# A nanobody against a Nitrospira response regulator

A glutamate projects from a strand of this Nitrospira response regulator, a lone acid amid the largely nonpolar patch where our nanobody sits. Nothing here is measured: structures and outcomes alike are computed predictions.

Target sequence: MSIPSVFVVDDDEVVRLNIGKKLSRLHCSVRAFESGEALMEFLRDYRDEPDVILVDYKMGGMNGVETLQAIRKFSSVPAIIFTAYEGRIDPQEIKEIGNCEVMIKTVDLHNLSHMVNGVMALRNLRKVDCWVDTGGLPT

Starting nanobody: QVQLVESGGGLVQAGGSLRLSCAASGSTFSMLPMGWYRQAPGKQRELVAAIGYMGMNGYADSVKGRFTLSRDNAKNTVYLQMNSLKPEDTAVYYCNVLGSSNYWGQGTQVTVSS

Co-folded model of the target and the binder:
Amino acid sequence: MSIPSVFVVDDDEVVRLNIGKKLSRLHCSVRAFESGEALMEFLRDYRDEPDVILVDYKMGGMNGVETLQAIRKFSSVPAIIFTAYEGRIDPQEIKEIGNCEVMIKTVDLHNLSHMVNGVMALRNLRKVDCWVDTGGLPT
Amino acid sequence: QVQLVESGGGLVQAGGSLRLSCAASGSTFSMLPMGWYRQAPGKQRELVAAIGYMGMNGYADSVKGRFTLSRDNAKNTVYLQMNSLKPEDTAVYYCNVLGSSNYWGQGTQVTVSS
Repeated sequence: MSIPSVFVVDDDEVVRLNIGKKLSRLHCSVRAFESGEALMEFLRDYRDEPDVILVDYKMGGMNGVETLQAIRKFSSVPAIIFTAYEGRIDPQEIKEIGNCEVMIKTVDLHNLSHMVNGVMALRNLRKVDCWVDTGGLPT
Repeated sequence: QVQLVESGGGLVQAGGSLRLSCAASGSTFSMLPMGWYRQAPGKQRELVAAIGYMGMNGYADSVKGRFTLSRDNAKNTVYLQMNSLKPEDTAVYYCNVLGSSNYWGQGTQVTVSS
């Protein structure tokens, strides 16, 4: 069974560390980036895609939507926009990105593992129709 | 405490339609992806359809084109519209938070006669 790979993008160092620590305790391999620009540079240089991208909505420089729009030029990797700003998210923008869900930082942090596992299972259901309910790939 | 309650099952002839509902209490539907599963007698429970809060969705090949998921986030309810039903769709249908083993309800029986 492979360890889920998660890229975390947030310009707040404390949030990056806390999310990374929580995901690691949930047996995810985590790589953290301080900006959308840093993520884009990494993807260009190494071409190493994660299983899911967790990205902050509001960041200096490229925001979360802009970051995902840039990624969609070459990848359909599932994404979760992780935000404190529920009322400022345009649902049409999220639908246009595709393969993208939203999670509220202040309300849903305790459900982070369910969200990550759920988005990965949605991705896998679109590829494979015979998986049992394990929240992941067949063993 | 979270509870999921399935409803809308019944007996229908092949080719018929049913609409299943899954109502949640508490914060279970708070932006989490949800799935519909089914379990026929003597078989393992299988995921047949799933939907995210923002509408990211997927279907097992055995139900594609016949089943349609929708989600009413204001009501904390997910719906499974099942059309062109076949006898092999006969099963107990369950909803749950996608990828979770924690919130199984009693399910709703769907029986499709030939």

Numbering runs sequentially along each chain, and every substitution is in the binder. At the start, CDR2 makes backbone hydrogen bonds to that glutamate, target E101, while CDR1 and CDR3 lie against the helix carrying target H114, G118 and L122.

## CDR1, CDR2 and the surface beneath them

Q: Binder G55 makes a backbone hydrogen bond to target E101. How does G to D at position 55 affect binding strength?

A: Predicted strength is about the same, so the starting design remains the running best. D55 keeps that bond and adds one to the target's N99 backbone, perhaps offset by placing an acid near E101.

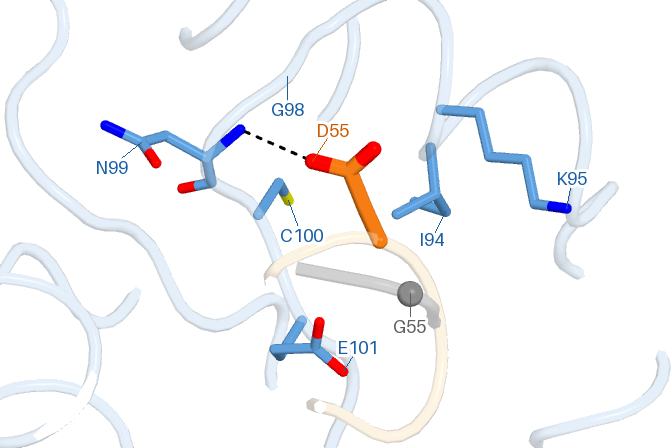
G to D at position 55 near target N99 and E101, with the old side chain gray, the new one orange and target residues blue. These views use one predicted model apiece and draw its polar contacts as dashes; the text counts only contacts that most of the models share.

Q: Binder L32 rests on target N111, H114 and M115. What does L to Y at position 32 do to complex formation?

A: It is predicted to be disfavoured. Y32 hydrogen-bonds to N111 but leaves H114 and M115, possibly a poor trade for the lost packing.

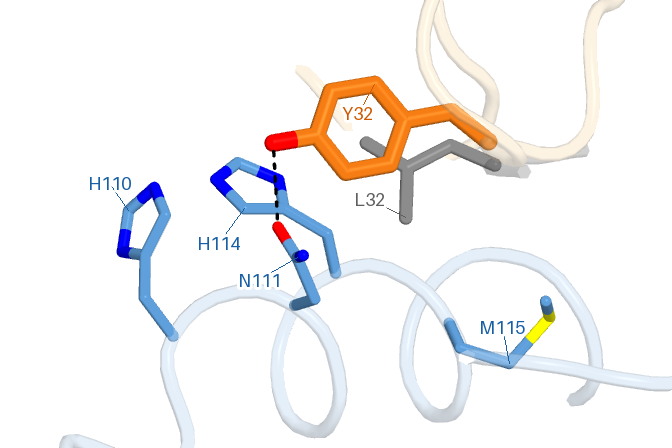
L to Y at position 32, with target N111, H114 and M115.

Q: Binder Y53 meets target E101 through a backbone hydrogen bond. Is Y to D at position 53 tolerated?

A: No, predicted affinity falls. The bond survives, so the cause may be the missing ring, compounded by negative charge near E101.

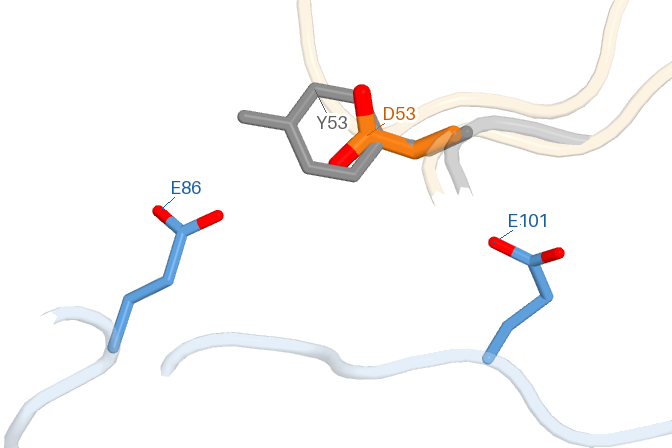
Y to D at position 53, with target E86 and E101.

Q: Binder A50 touches target L122. How does A to V at position 50 affect binding strength?

A: The prediction hardly moves, and alanine stays. V50 also reaches target L125, but binder P33 and L98 lose L122, so the packing seems merely redistributed.

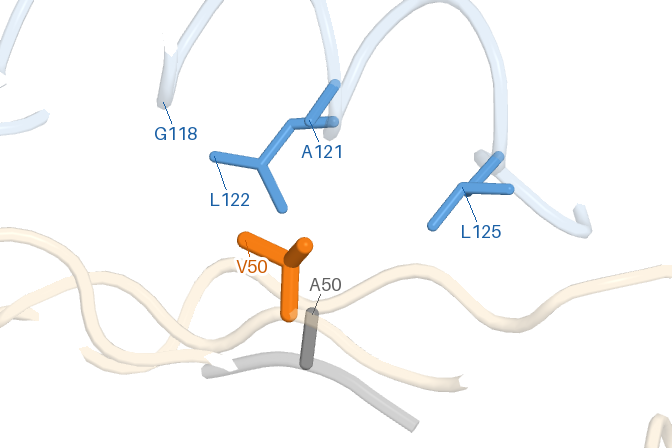
A to V at position 50, with target L122 and L125.

Q: Return to binder L32, on target N111, H114 and M115. What does L to F at position 32 mean for complex formation?

A: It is predicted to be essentially unaffected, and leucine stays. F32 holds N111 and H114, though not M115. A ring evidently fits, which points to the hydroxyl as tyrosine's problem.

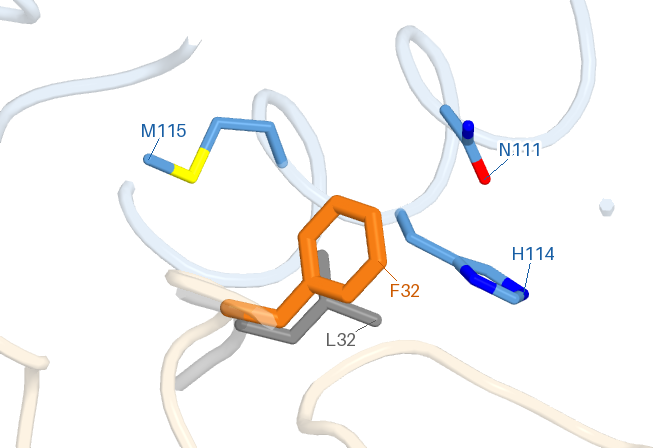
L to F at position 32, with target N111, H114 and M115.

Q: Binder P33 lies against target M115, G118 and L122. Is P to L at position 33 tolerated?

A: Yes, and predicted affinity improves greatly, making this variant the running best. L33 sits on target G118 and V119. Glycine leaves a hollow on a helix face, and leucine probably fills it better than proline's compact ring.

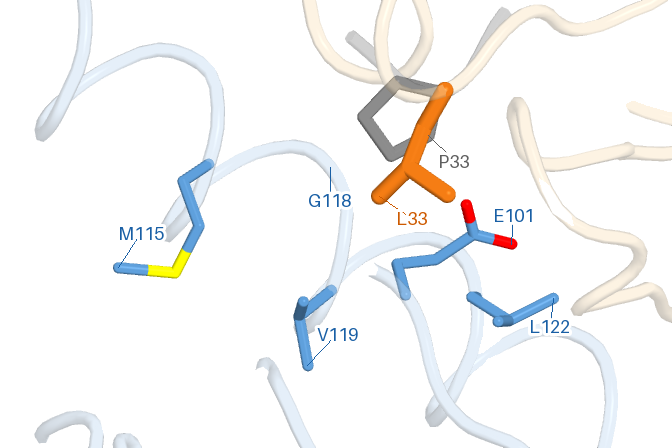
P to L at position 33, with target M115, G118, V119 and L122.

## CDR2 along the strand

Q: Binder M56 now touches target P78, N99, C100, E101 and L122. How does M to W at position 56 affect binding strength?

A: Predicted strength decreases. W56 keeps those partners and adds target I80, but the binder shifts and its L33 loses target V119. The rigid ring probably fits less comfortably than flexible methionine.

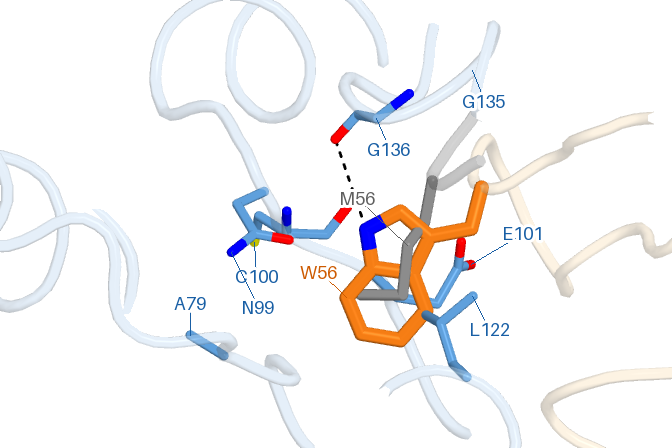
M to W at position 56, with target N99, C100, E101 and L122.

Q: Binder G58 only grazes target L122, L125 and R126. What does G to F at position 58 do to complex formation?

A: It is predicted to be strongly disfavoured. F58 covers both leucines, while binder L47 loses target L125 and binder L98 loses target A121. The ring seems to displace existing packing.

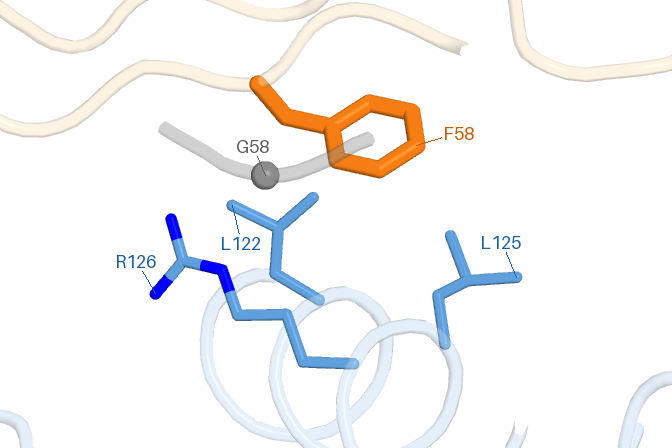
G to F at position 58, with target L122, L125 and R126.

Q: Binder Y53 still has its backbone bond to target E101. Is Y to I at position 53 tolerated?

A: No, predicted affinity drops sharply. The bond persists, though binder M54 stops packing against E101. With both acidic and aliphatic replacements faring worse, tyrosine may support the loop's shape; the contacts alone do not explain the size of the loss.

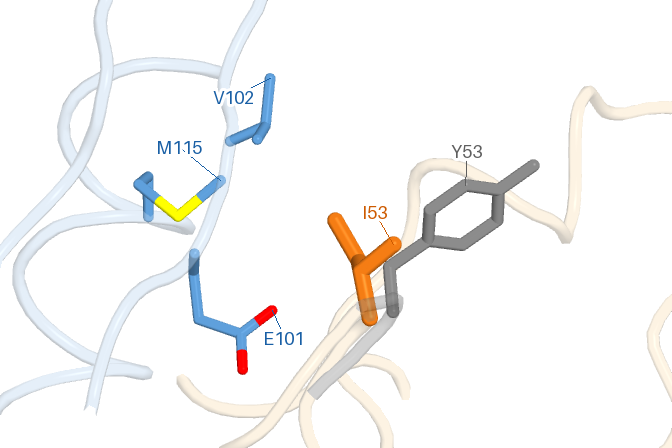
Y to I at position 53, with target E101, V102 and M115.

Q: Binder M54 touches target P91, I94 and E101, with a backbone bond to the last. How does M to I at position 54 affect binding strength?

A: Predicted strength increases, and this variant, carrying L33 and I54, becomes the running best. I54 keeps the bond and contacts P91, I94 and K95. Binder G55 gains a main-chain bond with target C100, and binder L32 reaches E101. The branched side chain may seat the loop more snugly.

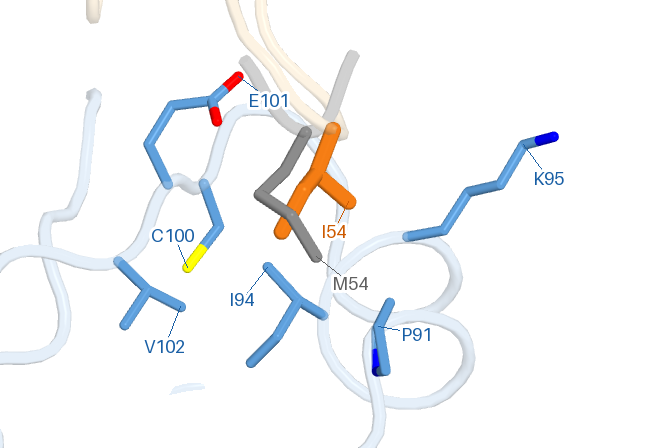
M to I at position 54, with target P91, I94, K95 and E101.

## The loops around H114 and E101

Q: Binder V97 leans on target H114. What does V to L at position 97 mean for complex formation?

A: It is predicted to be disfavoured. L97 still touches H114, and binder S30 and L33 gain backbone bonds to it, but the binder's G55 bond and L32 contact at the strand vanish. Extra length may nudge the loops out of place.

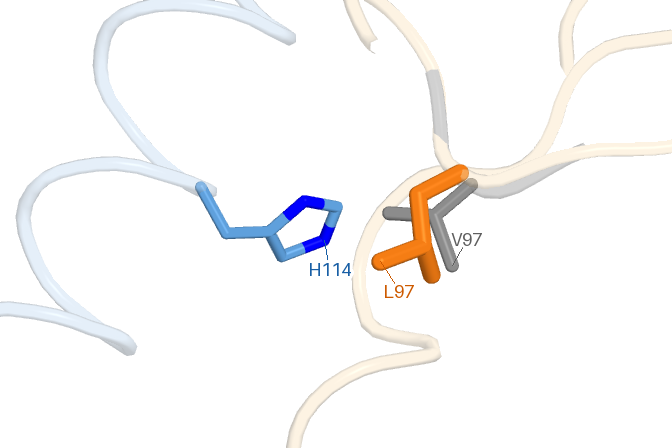
V to L at position 97, with target H114.

Q: Binder G52 just brushes target E101. Is G to P at position 52 tolerated?

A: No, a large loss of affinity is predicted. P52 contacts target L122, the binder moves, and its G55 loses the bond with target C100. This loop may need glycine's small size or backbone freedom.

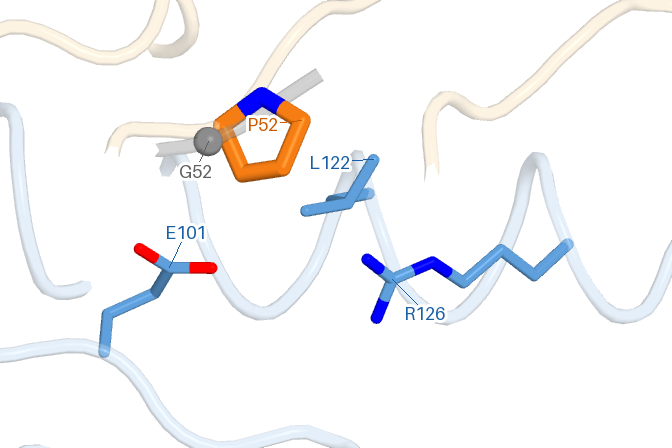
G to P at position 52, with target E101, L122 and R126.

Q: Binder I54 touches target P91, I94 and K95 and bonds to E101. How does I to P at position 54 affect binding strength?

A: Predicted strength falls steeply. P54 keeps P91 and I94, but loses K95 and the E101 bond as the binder shifts. Proline has no backbone NH to donate, a likely cause.

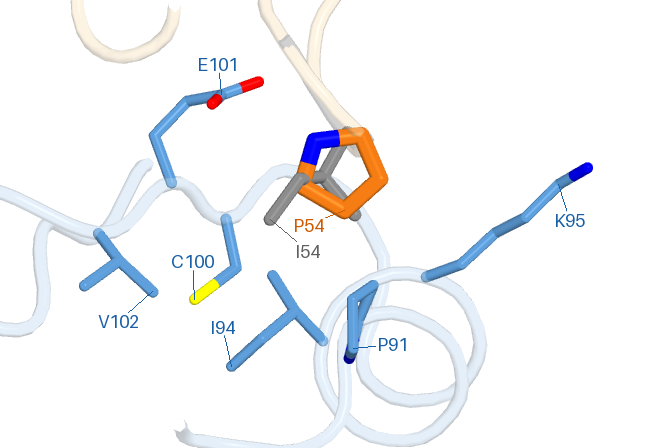
I to P at position 54, with target P91, I94, K95 and E101.

Q: From the same I54 contacts, what does I to V at position 54 do to complex formation?

A: It is predicted to be disfavoured. V54 retains isoleucine's partners and the E101 bond, yet binder G55 loses its bond with target C100. Branching alone seems insufficient, and isoleucine's extra carbon may complete the fit.

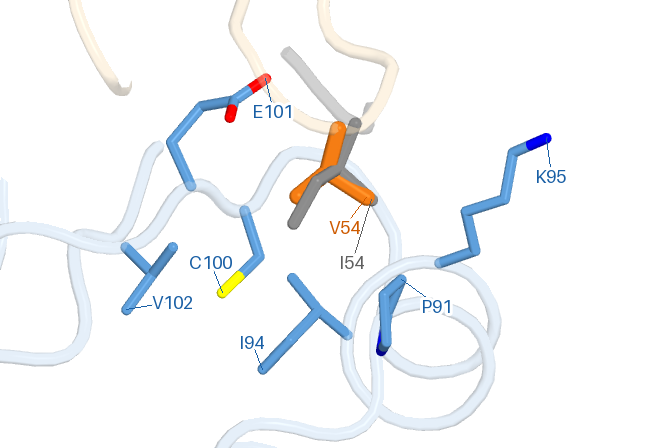
I to V at position 54, with target P91, I94, K95 and C100.

Q: Binder F29 rests against target N111. Is F to I at position 29 tolerated?

A: No, predicted affinity declines. I29 has no consistent target partner, and binder L32 leaves target E101. The ring may both supply reach and brace CDR1.

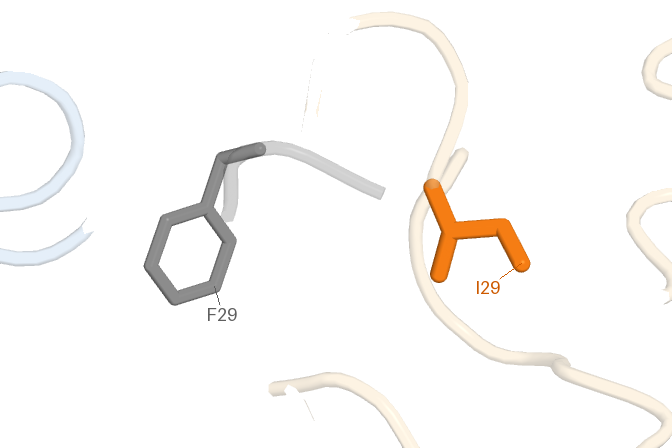
F to I at position 29, with the old binder laid onto the new pose and no target residue close enough to draw.

Q: Back at binder G52, which skims target E101, how does G to R at position 52 affect binding strength?

A: Predicted strength decreases greatly. The model finds no reliable placement for the binder, so new contacts cannot be assigned. Opposite charges might seem attractive, but this result and proline's suggest little room for a side chain.

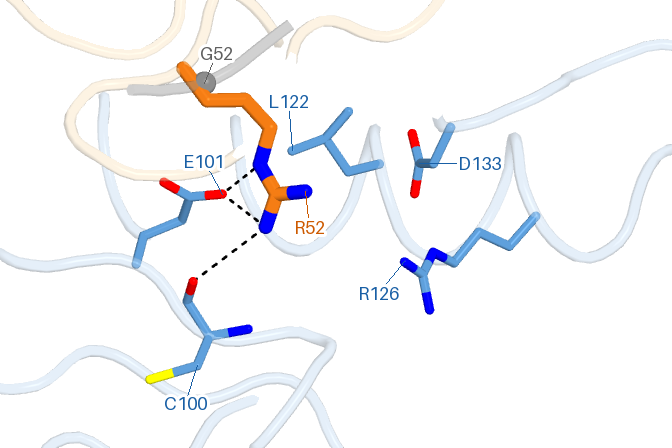
G to R at position 52, with target E101, L122 and R126.

## CDR3 against the helix

Q: Binder G99 lightly touches target N117, G118 and A121. What does G to R at position 99 mean for complex formation?

A: It is predicted to be strongly disfavoured. R99 contacts N117, while binder L47 loses A121 and binder G55 loses its bond with target C100. A long side chain may prop the surfaces apart.

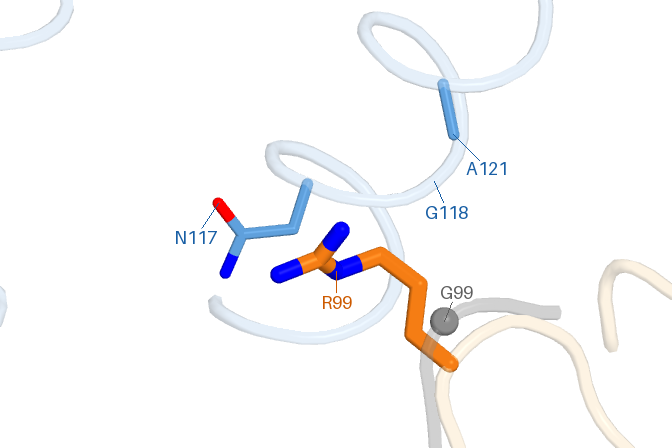
G to R at position 99, with target N117, G118 and A121.

Q: At that same lightly touching glycine, is G to Q at position 99 tolerated?

A: No, predicted affinity again falls sharply. Q99 contacts target N117 and A121, but the binder shifts and loses the same interactions. Since glutamine is neutral, bulk or lost flexibility is a likelier explanation than charge.

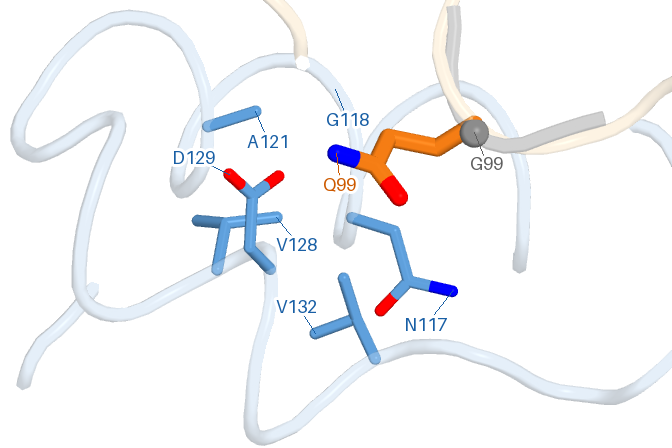
G to Q at position 99, with target N117, G118 and A121.

## What this target wants

The best design overall carries P to L at position 33 and M to I at position 54. It is predicted to bind far better than the start, with a confidently modelled interface.

Final nanobody: QVQLVESGGGLVQAGGSLRLSCAASGSTFSMLLMGWYRQAPGKQRELVAAIGYIGMNGYADSVKGRFTLSRDNAKNTVYLQMNSLKPEDTAVYYCNVLGSSNYWGQGTQVTVSS

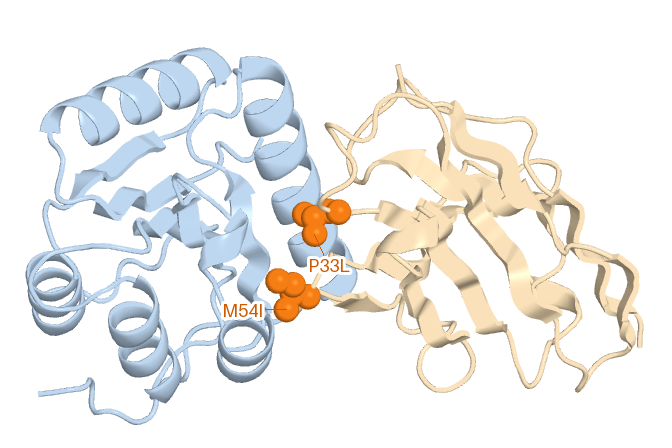
The final complex, with the target pale blue, the binder pale orange and the side chains that differ from the start as orange spheres.

The predictions favor a CDR2 backbone, from binder position 53 to 56, that hydrogen-bonds to target E101 and pairs with N99 and C100. Around it they favor well-fitted nonpolar side chains on the binder: L33 over target G118 and V119, I54 against target P91, I94 and K95, and flexible M56 between the strand and target L122. Binder L47 and L98, never varied, cover the helix around target A121.

They also favor keeping the binder's aromatic F29 and Y53, compact V97, and glycines at 52, 58 and 99. They disfavor bulky replacements for those glycines, proline at 52 or 54, tryptophan at 56 and tyrosine at 32. An added contact is no guarantee of a predicted gain, especially when it comes at the expense of the backbone pairing or packing already in place.